# Antibody Fv variants against the UPF0235 protein C3F10_08020

A surface that mixes charged side chains, exposed backbone and small hydrophobic patches poses a problem of balance: a binder has to cover the nonpolar groups while compensating any polar group it takes out of water. The site examined here, on the bacterial UPF0235 protein C3F10_08020, is such a surface. Every structure is predicted, and every binding outcome is inferred from those predictions rather than measured.

Target sequence: MARLSVRVTPRASRDSVEGFDADGTLRVRVTAAPADGAANAAVTKLLARTLDLPGRDIVLVSGATARQKVFEIPVELAEARTRVDAHRNR

Starting Fv: VH: QVQLVQSGAEVKKPGASVKVSCKGSGYTFTDYSIHWVRQAPGQRLEWIGEIRPRVGETKYNQKFKGRVTLTVDISASTAYMELSSLRSEDTAVYYCARHFRLPGASALDIWGQGTLVTVSS VL: DVVMTQSPLSLPVTPGEPASISCRSSQSVQTNSGNNYLNWYLQKPGQSPQLLIYGASIRYSGVPDRFSGSGSGTDFTLKISRVEAEDVGVYYCMQNLHDSDTFGQGTKVEIK

In silico complex, binder last:
Amino acid sequence: MARLSVRVTPRASRDSVEGFDADGTLRVRVTAAPADGAANAAVTKLLARTLDLPGRDIVLVSGATARQKVFEIPVELAEARTRVDAHRNR
Amino acid sequence: QVQLVQSGAEVKKPGASVKVSCKGSGYTFTDYSIHWVRQAPGQRLEWIGEIRPRVGETKYNQKFKGRVTLTVDISASTAYMELSSLRSEDTAVYYCARHFRLPGASALDIWGQGTLVTVSS
Amino acid sequence: DVVMTQSPLSLPVTPGEPASISCRSSQSVQTNSGNNYLNWYLQKPGQSPQLLIYGASIRYSGVPDRFSGSGSGTDFTLKISRVEAEDVGVYYCMQNLHDSDTFGQGTKVEIK
């Protein structure tokens, strides 16, 4: 299990994974509103698709109401970066 | 000896609510999701939803949208399922189950004993 | 929702004979990496379900090696090489890749 830091832009025009910042934070965009957990569900689904993991294996562990979030994932961060890069090159 | 122990059988009238408890022991309660699954007499297993105790995040089967609420009391290592606006078709055995996960697989490995909820007029 | 379809729904067997149960999903339950999120459960008469197989082919701890799972994508099989009296009950496949978990109809295995 590894911890993935994510920066979320809600109310975007489309769901997308933008890549990693220099500090290792993954930037994502979701169309969902920031309230009532909709953004959290959308980010989880986007990460599941991008990382090729079941959504239930991606656990929000901090930042439920913040743009800066931390998820626990069942792959190491180096593997997560590889999967993000592969997804973005499609 | 990992186990989940559920509250006892309930008899309810249509329109009422029921709250079933599920107490975990023998493991670190916050490390695993708790799922709820029901089985009407002679029918298949039907997934209701899940809760992640560490953060309280829930996911529900859309079939039950608006009628089911999953909660936890971490200090008591107990999960709860509340189902409202009961109908006769909600008569079923309700199970809680622990979810384990690995990098490429996951499953419901420990199940509670089940709680019969009977809804009759 | 992903529909899980089992066959047969009823499977009478003589003790010592093999048994085979098919499960098909309406959508793939396999990730791009090849991981199959397909599980098999046995519900013995009067009991809670118990996990037999996860990841399509991995036996859960304590499950006898006469049980084996195979398949990928949308087509899966559970085999019992020699059915014993304690194996009677209803067998369910379940997928847990997609948003909602879904179970098959069940296959009732009984001694004839």

Numbering is sequential along each chain. Each variant is compared with the parent sequence, meaning the best design up to that point.

## CDR-L1

As far as predicted binding goes, mutating light tyrosine 37 to phenylalanine is detrimental. Light Tyr37 rests against target Pro54, a common pairing of aromatic and proline rings, whereas the variant has no reliably modelled binding mode. Only the hydroxyl is removed, which suggests that it matters, although the contacts do not show why.

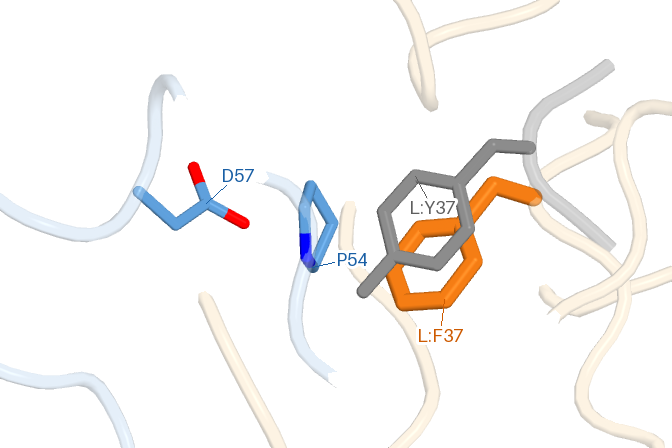
Light tyrosine 37 (gray) to phenylalanine (orange), with target Pro54 and Asp57 in blue. These views use one predicted model apiece and draw its polar contacts as dashes; the discussion ignores those that don't recur across predictions.

Taken on its own, light tyrosine 37 to arginine appears to disfavor binding in the model. The complex becomes too uncertain to assign new contacts. A flexible, charged chain is probably a poor substitute for a ring against target Pro54.

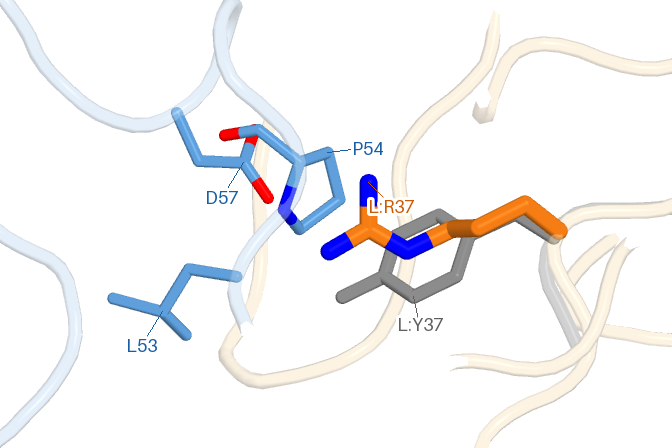
Light tyrosine 37 to arginine, overlaid on the parent pose, with target Leu53, Pro54 and Asp57.

Changing light serine 33 to tryptophan is expected to make binding weaker. Light Ser33 hydrogen-bonds to target Asp52 through both backbone and side chain, while the variant cannot be placed with confidence. Tryptophan lacks the hydroxyl, and its bulk may also displace the loop.

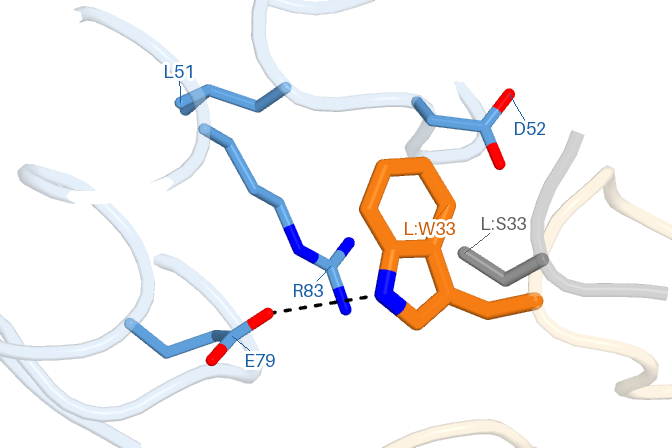
Light serine 33 to tryptophan, with target Leu51, Asp52, Glu79 and Arg83.

For modelled binding, light tyrosine 37 to valine is detrimental. No dependable pose emerges, plausibly because a short, branched side chain cannot cover target Pro54 as tyrosine does. The starting Fv remains the parent sequence.

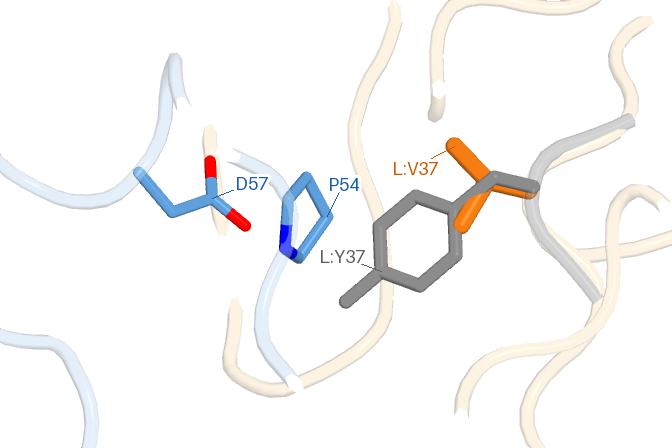
Light tyrosine 37 to valine, overlaid on the parent pose, with target Pro54 and Asp57.

## Loops surrounding the site

By itself, heavy arginine 54 to tyrosine is predicted to be binding-neutral. This CDR-H2 arginine only grazes target Val61, and tyrosine packs against it. The closer contact brings no evident advantage, and the mutation is not kept.

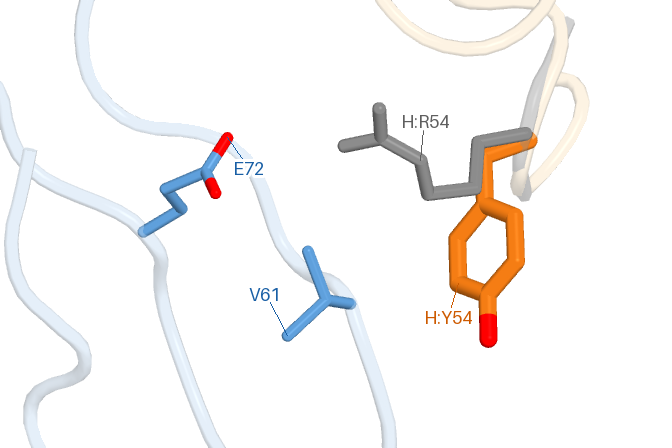
Heavy arginine 54 to tyrosine, with target Val61 and Glu72.

Mutating heavy serine 106 to tyrosine should weaken predicted binding. The serine, in CDR-H3, makes marginal contact with target Asp57, and the variant's placement is uncertain. There may be too little room here for an aromatic ring.

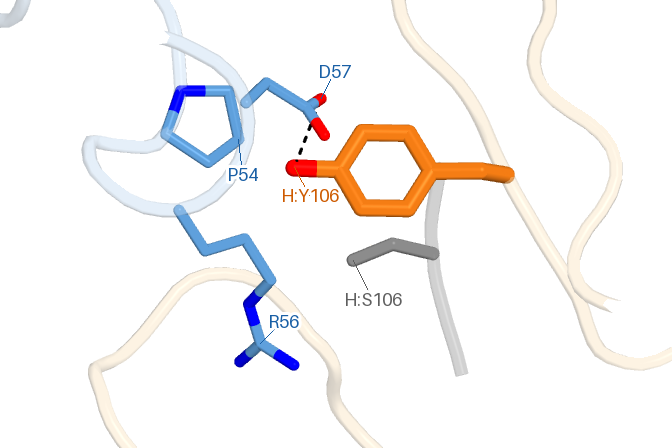
Heavy serine 106 to tyrosine, with target Pro54, Arg56 and Asp57.

In terms of computed binding, light aspartate 99 to phenylalanine is detrimental. Light Asp99, in CDR-L3, only brushes target Arg56, yet its replacement leaves no trustworthy pose. So slight a contact does not explain the result, though charge or loop shape could contribute.

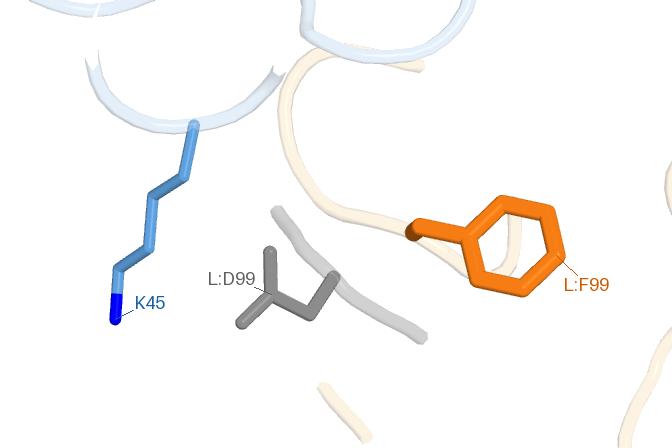
Light aspartate 99 to phenylalanine, with target Lys45.

In isolation, heavy serine 106 to aspartate appears to disfavor modelled binding. The prediction does not settle on a complex. A larger side chain carrying a negative charge is probably unwelcome beside target Asp57.

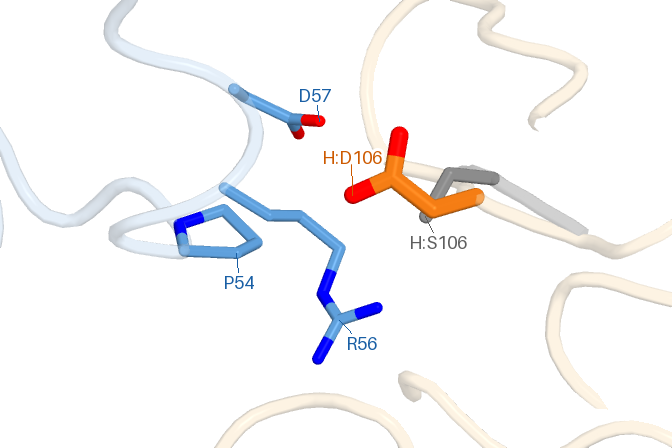
Heavy serine 106 to aspartate, overlaid on the parent pose, with target Pro54, Arg56 and Asp57.

Changing light tyrosine 37 to methionine is predicted to make binding weaker. No reliable contacts take the place of the packing against target Pro54. Hydrophobic character alone seems insufficient at this position.

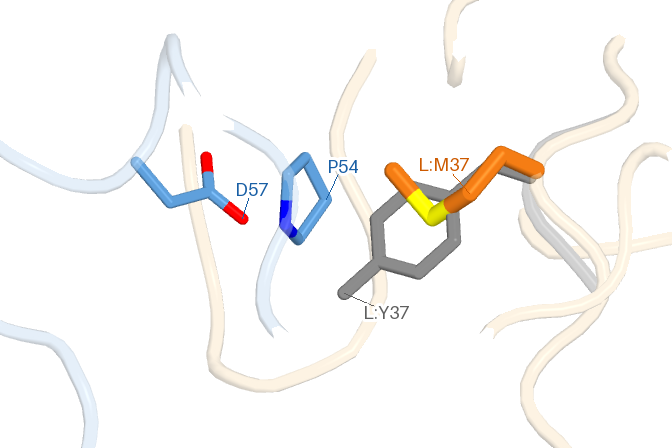
Light tyrosine 37 to methionine, overlaid on the parent pose, with target Pro54 and Asp57.

## The surface around target Arg56 and Asp57

As far as predicted binding goes, heavy arginine 101 to lysine is detrimental. Heavy Arg101, in CDR-H3, lies against target Asp57 and forms a salt bridge with target Glu72, whereas the lysine variant has no well-defined pose. Since the charge is preserved, arginine's reach or its flat, hydrogen-bonding guanidinium group probably matters. The parent sequence is still unchanged.

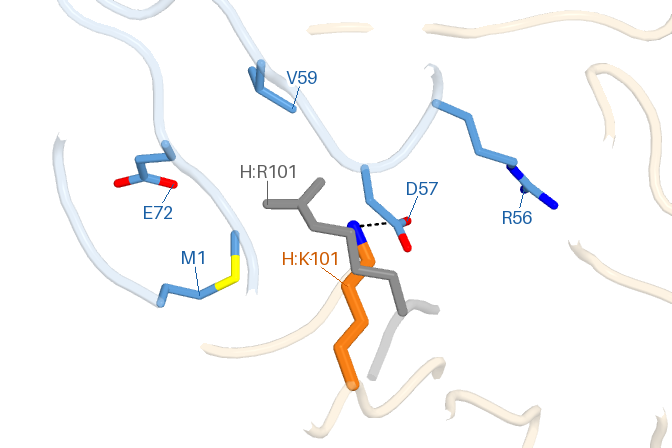
Heavy arginine 101 to lysine, with target Met1, Arg56, Asp57, Val59 and Glu72.

Taken on its own, heavy glutamate 57 to methionine appears to favor binding in the model. The CDR-H2 glutamate scarcely reaches target Thr44 and Leu60, while methionine packs against target Val59. An uncharged, flexible side chain likely suits this hydrophobic strand better than a carboxylate does. Elsewhere, heavy Lys59 comes against target Arg56, heavy Arg101 moves its salt bridge from target Glu72 to target Asp57, and light Asn96 loses its backbone hydrogen bond to target Arg56. This variant becomes the parent sequence.

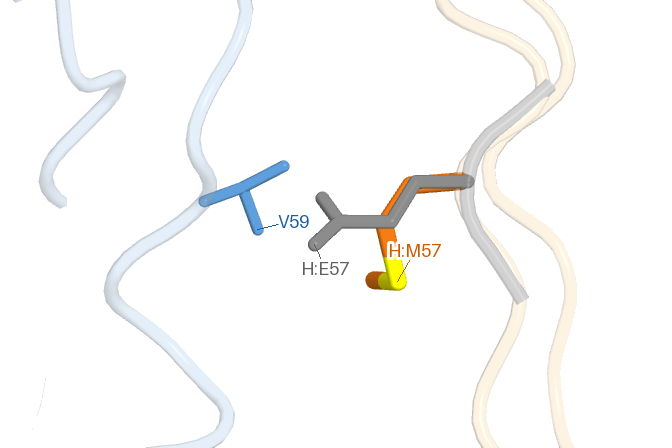
Heavy glutamate 57 to methionine, with the previous binder overlaid on the new pose and target Val59 shown.

Adding the mutation of light aspartate 101 to valine is expected to make binding tighter. The CDR-L3 aspartate forms a salt bridge with target Arg56, which valine hardly contacts. The pose shifts, so that heavy Glu50 packs against target Arg56 and heavy Arg52 hydrogen-bonds to the backbone of target Gly55. The recently gained packing of heavy Met57 and Lys59 is lost, as is the salt bridge from heavy Arg101 to target Asp57. The benefit may therefore come from reseating the interface more than from any contact of the valine. The mutation is carried forward.

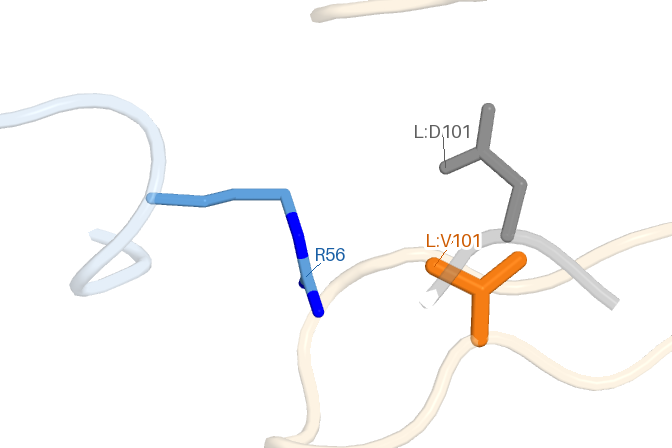
Light aspartate 101 to valine, with target Arg56.

For computed binding, heavy serine 106 to isoleucine is strongly detrimental. In the current parent sequence the serine hydrogen-bonds to target Asp57, and with isoleucine the complex is no longer credibly modelled. Together with the tyrosine and aspartate variants, this suggests a need for a small, neutral hydrogen-bond donor, and serine stays.

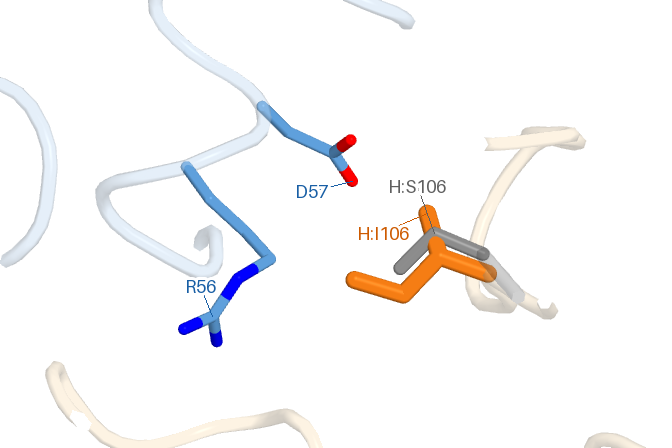
Heavy serine 106 to isoleucine, with target Arg56 and Asp57.

By itself, heavy arginine 52 to glutamine is predicted to favor binding by a large margin. The CDR-H2 arginine hydrogen-bonds to the backbone of target Gly55 and Ile58, but it also presses against target Arg56, another positive residue. Glutamine instead lies against target Val59. Relief of charge repulsion plausibly outweighs the lost hydrogen bonds, and this variant becomes the parent sequence.

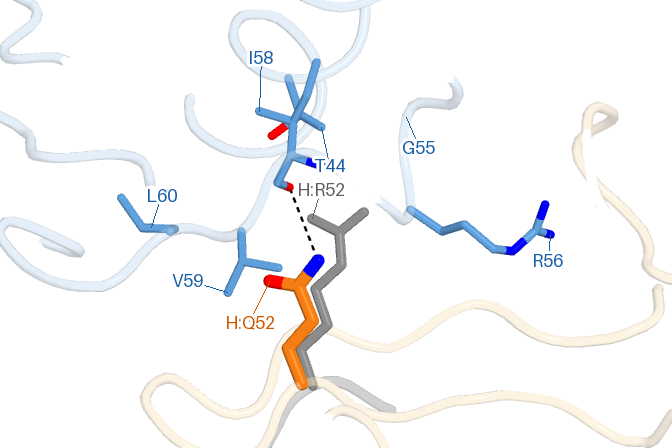
Heavy arginine 52 to glutamine, with target Thr44, Gly55, Arg56, Ile58, Val59 and Leu60.

## The CDR-L1 and CDR-H2 flanks

Mutating light threonine 31 to serine should leave predicted binding about the same. Both residues make only glancing contact with target Asp52, so the methyl group seems dispensable. Light Leu97 loses its packing against target Pro54 at no clear cost. The mutation is not retained.

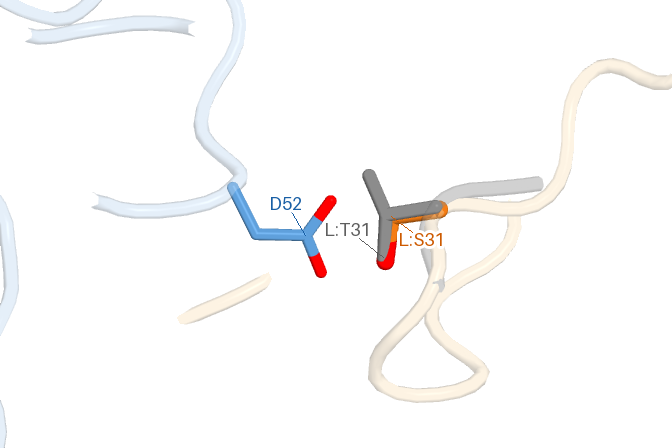
Light threonine 31 to serine, with target Asp52.

As far as modelled binding goes, light tyrosine 37 to leucine is detrimental. Leucine still packs against target Pro54, so the contacts alone do not explain the difference. Given the other substitutions here, the ring and hydroxyl together appear to be preferred, and tyrosine stays.

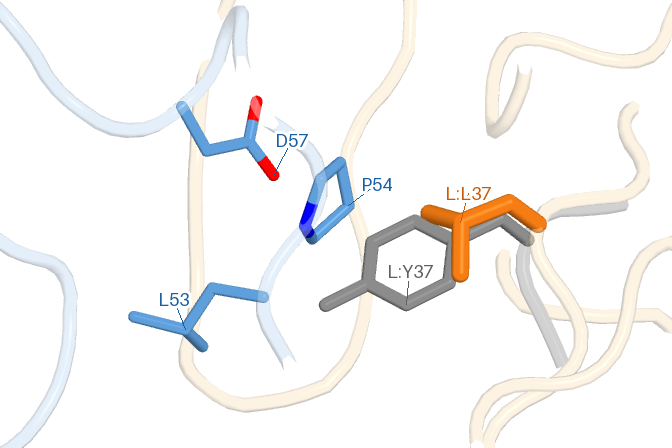
Light tyrosine 37 to leucine, with target Leu53, Pro54 and Asp57.

Taken on its own, heavy arginine 54 to lysine appears binding-neutral in the prediction. Arginine now packs against target Val61, and lysine does likewise, although its charge comes close to target Arg3. As with tyrosine earlier, the position seems to tolerate another long side chain. The parent sequence is kept.

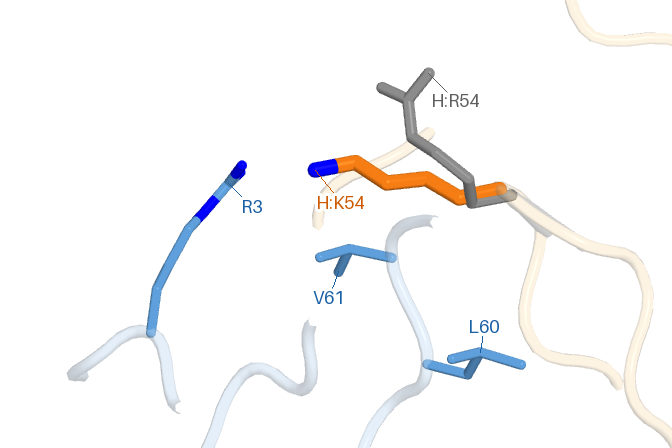
Heavy arginine 54 to lysine, with target Arg3, Leu60 and Val61.

## The whole interface

The best design combines heavy glutamate 57 to methionine, light aspartate 101 to valine and heavy arginine 52 to glutamine. Its predicted binding is far better than that of the starting Fv, and its interface is modelled with confidence.

Final Fv: VH: QVQLVQSGAEVKKPGASVKVSCKGSGYTFTDYSIHWVRQAPGQRLEWIGEIQPRVGMTKYNQKFKGRVTLTVDISASTAYMELSSLRSEDTAVYYCARHFRLPGASALDIWGQGTLVTVSS VL: DVVMTQSPLSLPVTPGEPASISCRSSQSVQTNSGNNYLNWYLQKPGQSPQLLIYGASIRYSGVPDRFSGSGSGTDFTLKISRVEAEDVGVYYCMQNLHDSVTFGQGTKVEIK

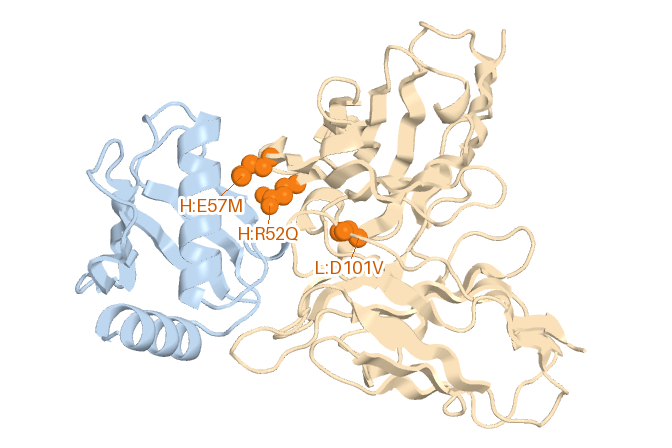
The final complex, with the target in pale blue, the binder in pale orange and the side chains that differ from the start as orange spheres.

The predictions favor a binder that surrounds target Arg56 with complementary groups. In the best design, heavy Glu50 supplies a salt bridge, heavy His99 packs alongside, and the backbones of light Asn96, His98 and Asp99 provide hydrogen bonds. Neutral glutamine is preferred to arginine at heavy 52, although the positive charge of heavy Lys59 remains nearby. Valine is preferred to aspartate at light 101, so not every salt bridge to target Arg56 is worth keeping.

Along the hydrophobic strand from target Val59 to Val61, the models favor packing by CDR-H2. Heavy Gln52 covers target Val59, while heavy Val55 and Met57 both meet target Leu60. Heavy 54 accepts arginine, lysine or tyrosine against target Val61.

Other positions appear more exacting. The predictions favor tyrosine at light 37 against target Pro54, and small hydroxyl-bearing serines at light 33 and heavy 106 for target Asp52 and Asp57, respectively. They also favor arginine at heavy 101 to reach target Asp57 and Glu72. They disfavor bulk at either serine, acidic side chains at heavy 57 or 106, phenylalanine at light 99, and even conservative replacements of light Tyr37 or heavy Arg101.